Biochemist: The target is a pyridoxamine 5'-phosphate oxidase N-terminal domain-containing protein from a Cloacimonadota bacterium.

Target sequence: MNKKRLVGFLKKTELMYLATCVDGNPHVRCMALIYYENSIWCCSKSNRLKVLEIRQNDLIEICILTESKKDLGSIRGNGKAIIITDKKIRKKLSEKIPFFKAYWESPDDDDFTLIKLEINNFMFHDPDDKQFYSISYPQERRKYVPTQSIGTSKPSVSHLTRGR

Starting minibinder: SRRPKDFLAELAREVEEEGALPDDLRERVRRLLADENDDSERYDAQFPQTFVALRRALREGRRRARR

The two are predicted to dock like this:
Amino acid sequence: MNKKRLVGFLKKTELMYLATCVDGNPHVRCMALIYYENSIWCCSKSNRLKVLEIRQNDLIEICILTESKKDLGSIRGNGKAIIITDKKIRKKLSEKIPFFKAYWESPDDDDFTLIKLEINNFMFHDPDDKQFYSISYPQERRKYVPTQSIGTSKPSVSHLTRGR
Amino acid sequence: SRRPKDFLAELAREVEEEGALPDDLRERVRRLLADENDDSERYDAQFPQTFVALRRALREGRRRARR
Repeated sequence: MNKKRLVGFLKKTELMYLATCVDGNPHVRCMALIYYENSIWCCSKSNRLKVLEIRQNDLIEICILTESKKDLGSIRGNGKAIIITDKKIRKKLSEKIPFFKAYWESPDDDDFTLIKLEINNFMFHDPDDKQFYSISYPQERRKYVPTQSIGTSKPSVSHLTRGR
Repeated sequence: SRRPKDFLAELAREVEEEGALPDDLRERVRRLLADENDDSERYDAQFPQTFVALRRALREGRRRARR
């Protein structure tokens, strides 16, 4: 699997497109991508539509454009957005957000919404070999606020072309 | 406290002082700084892209200057 290459791109990537869906209506916007502790994070002011949308429906997808000297590619992933309320995690992540002080004075600011994206499977179009890969990225067991699952259990088959 | 507009203006000045501000990025920054409302969804839609472009330009300019 090209898991090492996928992670290499995620560590270099500063932007992503985040898709949300409410009442069957998709919405998408560009977000700063924070890669930290093998996870993808983002943030927003708390009163923005994207935050309200995630609170209604936590199912999301991301798209990242990738490139190398040879060609262009992409990374897509789908999963859940989790709004983080833990003060220690908020403090740690505020130190990883390079524009944090442009928006917030402190990680305790109620206008600071921290979002963790739990993506279990990536669809990776590698710009170097022009192949598509489905890469399993199993969620590690972590203590976070449990969210009761609501009718989102679907047969999950999200495979494209597998790599060799 | 600092507003997103003031943050971008300071960063753009740093990039320009390094001689590393391309014309197309300068124009994008000029338009954002002319926007009266930097607490809006319109501003949020453009901020991440512009911020990242400025950071990359600054790092490249500083790398060249060290040579």

Structural biologist: Every structure and effect on binding here is a computed prediction, presumably a reasonable guess, and none is measured.

Biochemist: What does R3→P + R55→F in the binder do?

Structural biologist: It is predicted to diminish binding sharply. R3 only grazes the target's A102, but R55, in helix 3, forms a salt bridge with target E14 and rests against P98. The candidate cannot be placed reliably. Phenylalanine cannot keep that bridge, and proline may disturb helix 1, so either could be responsible.

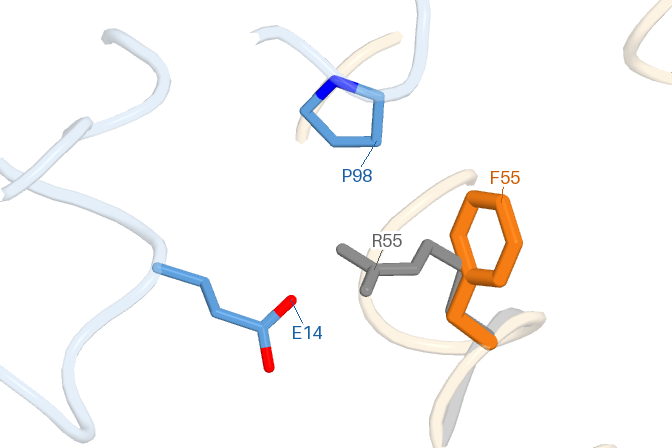
R55→F laid onto the earlier pose near target E14 and P98, with the old side chain gray, the new one orange and target residues blue. Each close-up shows one of several predicted models, with close polar atoms joined by dashes; some don't hold up in repeat predictions, and the text doesn't count them.

Biochemist: And F7→R + F47→Y?

Structural biologist: Predicted affinity is lower than for the starting design. F7 lies against the target's F99 and A102, and F47 against its F99 and Y103. No dependable pose emerges, but a charge and a hydroxyl plausibly suit this hydrophobic patch poorly.

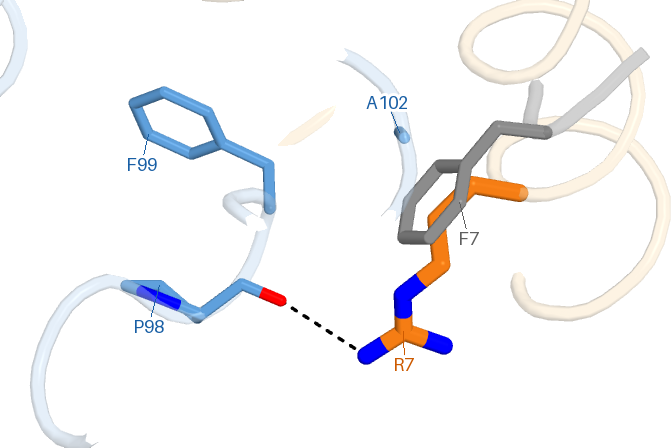
F7→R with target P98, F99 and A102.

Biochemist: How about R2→D + Q49→Y?

Structural biologist: Predicted binding is essentially unchanged. Position 2 gives up a faint touch on target K101 and A102. Y49 keeps glutamine's contacts with target L15 and C30 and adds a hydrogen bond to Y17. The binder's R3 gains contacts while its S1 and P4 lose some, so the changes may cancel. The starting design remains the current lead.

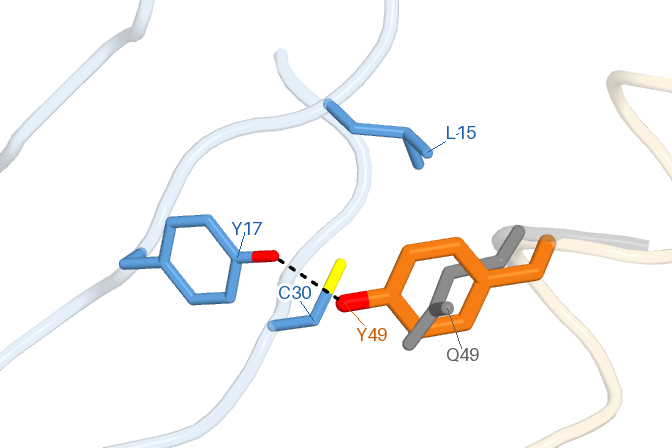
Q49→Y with target L15, Y17 and C30.

Biochemist: What happens with F7→M alone?

Structural biologist: It is predicted to bind more weakly. Methionine reaches the same target residues, F99 and A102, though the binder's R55 loses its bridge to target E14. I infer that a rigid aromatic ring fits here better than a flexible chain, even a hydrophobic one.

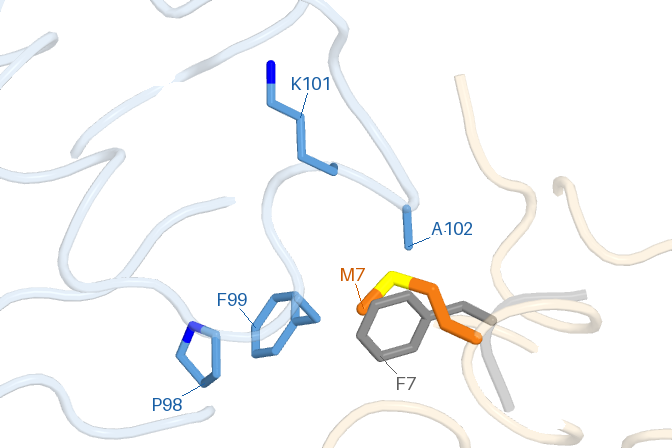
F7→M with target P98, F99, K101 and A102.

Biochemist: And E41→N + F51→Y, both in helix 3?

Structural biologist: That candidate comes out behind in the prediction. E41 sits against target R48 and L49 and hydrogen-bonds to the L49 backbone, whereas the shorter, neutral asparagine hardly reaches R48. Y51 keeps phenylalanine's contacts with target P98 and F99. The visible loss is at position 41, but the added hydroxyl could also cost something.

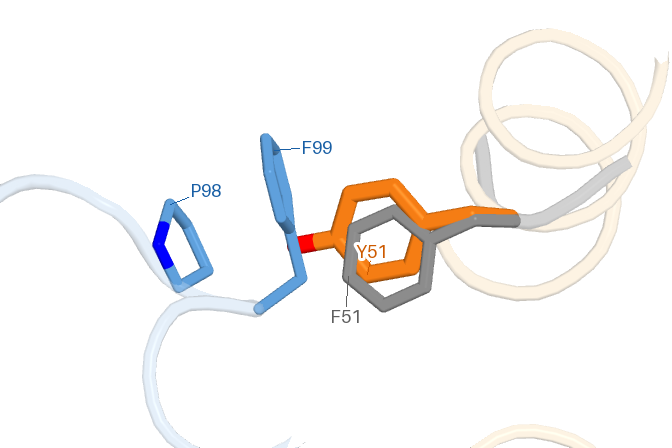
F51→Y with target P98 and F99.

Biochemist: What about P4→A + A45→S?

Structural biologist: The pair is predicted to boost binding. In helix 1, P4 leans on target A102 and Y103; A4 instead makes a backbone-to-backbone hydrogen bond with A102, plausibly using the amide hydrogen that proline lacks. In helix 3, A45 has no stable contact, while serine brushes target R29 and C30. Their contributions cannot be separated, and both enter the current lead.

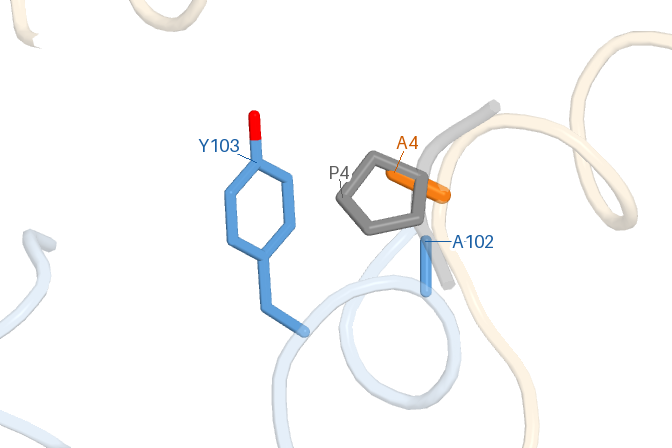
P4→A with target A102 and Y103.

Biochemist: How does E10→A + S40→N fare?

Structural biologist: Predicted affinity is higher, and both mutations are kept. Their own contacts don't explain it: position 10 has no lasting contact either way, and loop position 40 still only skims target R48. Elsewhere, the binder's R3 settles against target Y103, and its S45 hydrogen-bonds to the backbone of target C30, so the effect may be indirect.

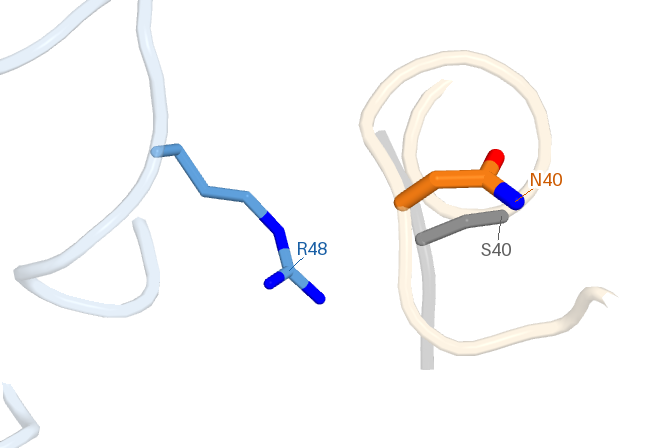
S40→N with target R48.

Biochemist: What does R3→N do?

Structural biologist: Predicted affinity is far lower. In the current lead, R3 lies along the target's K101, A102, Y103 and E105 and forms a salt bridge with E105. With asparagine, the binder has no convincing placement. This single mutation suggests that arginine's reach, charge or both matter here.

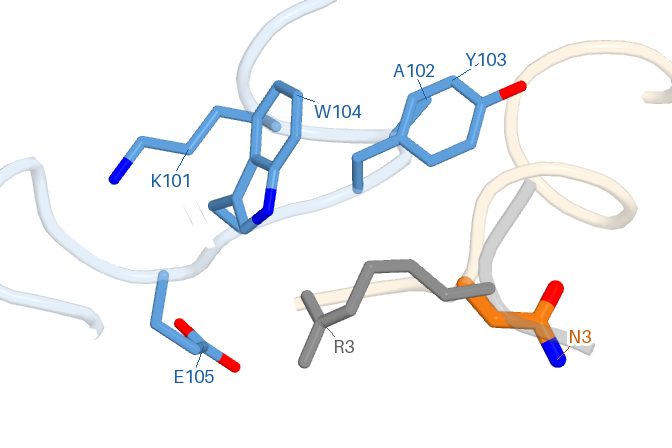
R3→N laid onto the earlier pose, with target K101, A102, Y103 and E105.

Biochemist: And R3→M + Y43→R?

Structural biologist: It comes out far behind in the prediction, with no reliable pose. Methionine offers length but cannot replace R3's charge pairing with target E105. Y43 only grazes target Y103, although an arginine there could carry its own penalty.

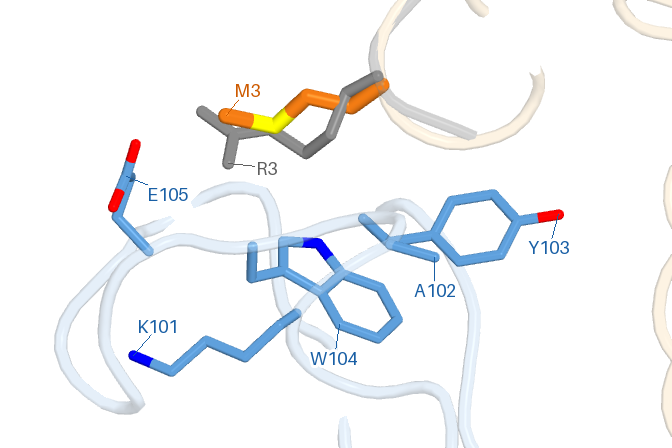
R3→M laid onto the earlier pose, with target K101, A102, Y103 and E105.

Biochemist: What about R3→K + F51→Y?

Structural biologist: This candidate is predicted to bind more weakly. Lysine retains the bridge to target E105 and contact with A102, but covers less of that surface than arginine. Y51 still meets target P98 and F99, while the binder's R55 slips off P98. Charge alone may be insufficient at position 3, though F51→Y could share the blame.

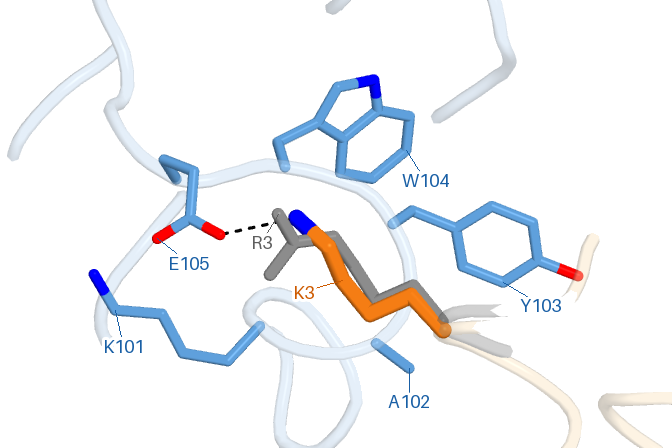
R3→K with target K101, A102, Y103 and E105.

Biochemist: How does E41→V + R55→Q turn out?

Structural biologist: It is predicted to diminish binding greatly. E41 nestles against target R48, L49 and K50, hydrogen-bonding to the backbone of the latter two, while R55 pairs with target E14. The new pose is uncertain, but valine's side chain cannot accept hydrogen bonds and glutamine cannot form a salt bridge, so helix 3 probably loses anchoring at both sites.

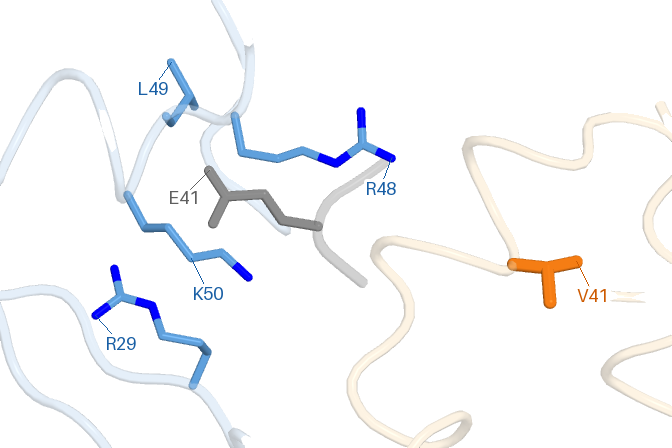
E41→V laid onto the earlier pose, with target R48, L49 and K50.

Biochemist: And P48→V?

Structural biologist: It is predicted to bind much more tightly and becomes the current lead. Proline scarcely reaches target L15 and A32, whereas valine fits against A32 and F99. The binder's D44 also gains packing with target Y103, though its Q49 leaves target L15. Valine's branched side chain probably fills a hydrophobic gap, and removing proline may also steady helix 3.

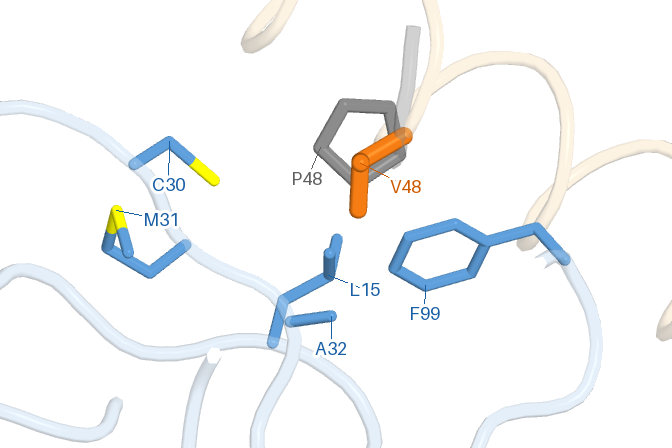
P48→V with target L15, C30, M31, A32 and F99.

Biochemist: What does E41→Y do?

Structural biologist: Predicted affinity is lower. In the current lead, E41 has a salt bridge to target K50 as well as its hydrogen bonds to the L49 and K50 backbone. Tyrosine manages only a glancing contact with target R48. A bulky neutral ring apparently cannot replace a carboxylate that serves both the backbone and a positive charge.

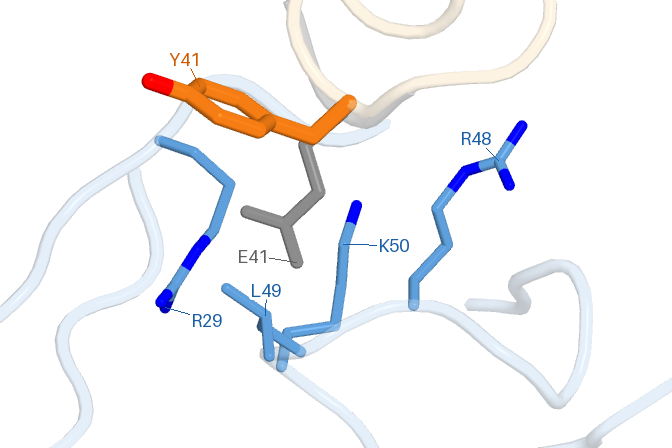
E41→Y with target R48, L49 and K50.

Biochemist: How about R3→Y + F47→M?

Structural biologist: The pair comes out behind in the prediction. Y3 merely brushes target A102 and E105, losing arginine's salt bridge and its hydrogen bond to the target's K101 backbone. F47 spans target F99, A102 and Y103, but methionine hardly reaches Y103. The binder's D39 and D44 lose contacts too, and new packing by its A4, Q49 and F51 apparently fails to compensate.

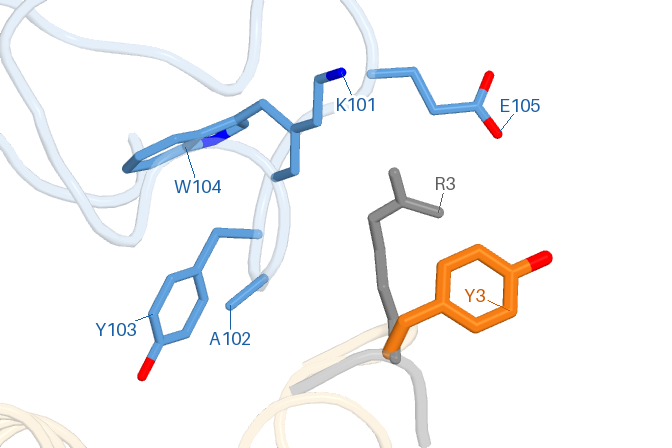
R3→Y with target K101, A102, Y103 and E105.

Biochemist: And D39→P + S45→G?

Structural biologist: That is predicted to bind far more weakly. Loop residue D39 forms salt bridges with the target's K45 and R48, and proline keeps just a trace of contact with R48. Glycine loses serine's hydrogen bond to the backbone of target C30 and may loosen the helix. The binder's A4, E41 and D44 also shed contacts. Either mutation could drive the drop.

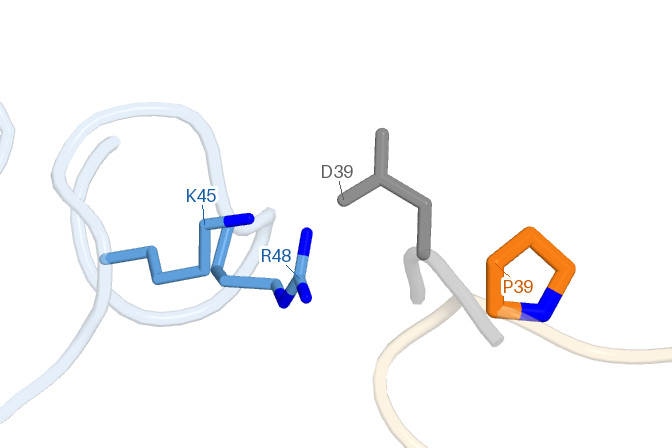
D39→P with target K45 and R48.

Biochemist: What happens with E41→L + R59→A?

Structural biologist: Predicted affinity is much lower. Leucine only grazes target L49, with none of glutamate's polar bonds, and alanine loses R59's bridge to target E14. The binder's D39 also parts from target K45, and its V48 from target A32. Removing charge pairs at separate points along helix 3 may unsettle the whole face.

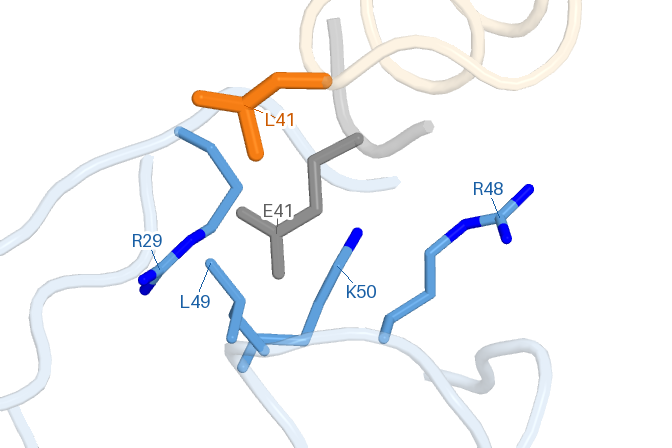
E41→L with target R48, L49 and K50.

Biochemist: And A4→Y + D39→W?

Structural biologist: It is predicted to diminish binding. Y4 preserves alanine's packing and backbone hydrogen bond with target A102. Tryptophan trades D39's bridges to target K45 and R48 for faint contacts with R48 and Y103. The binder's D44 gains a bridge to target K50, but its V48 leaves target F99. The lost negative charge is a likely cause, though it isn't isolated.

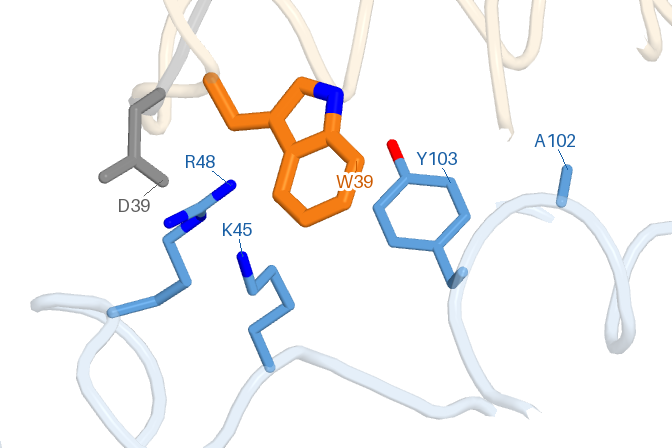
D39→W with target K45, R48, A102 and Y103.

Biochemist: Which design is best overall?

Structural biologist: The one carrying P4→A + E10→A + S40→N + A45→S + P48→V. It comes out far ahead of the start in the prediction, with a confidently modelled interface.

Final sequence: SRRAKDFLAALAREVEEEGALPDDLRERVRRLLADENDDNERYDSQFVQTFVALRRALREGRRRARR

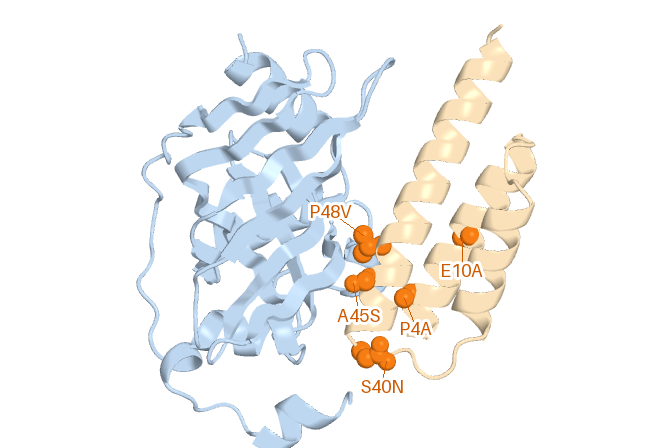
The final complex, with the target pale blue, the binder pale orange and side chains that differ from the start as orange spheres.

Biochemist: So what does this target want from a binder?

Structural biologist: The predictions favor a hydrophobic center with matched charges around it. The binder's F7, F47 and F51 gather around target F99, and V48 lies between target F99 and A32. Valine in place of proline at 48 is the one gain traced to a single mutation. Phenylalanine outperforms methionine at 7, while the preference for it at 47 and 51 rests on paired mutations.

Around that center, they favor arginine at binder position 3 for target E105, and glutamate at 41 for target K50 and the adjacent backbone. The binder's D39 pairs with target K45 and R48, its D44 with R48, and its R55, R56 and R59 with target E14, although 44 and 56 are never varied. Alanine at 4 and serine at 45 supply hydrogen bonds to the target's backbone, and the binder's A10 and N40 are favored together for unclear reasons.

The predictions argue against replacing the binder's R3 or E41, removing the charges at 39, 55 or 59, or adding polar groups to the phenylalanine cluster. Every candidate with such a mutation comes out behind, though most carry another mutation that may contribute.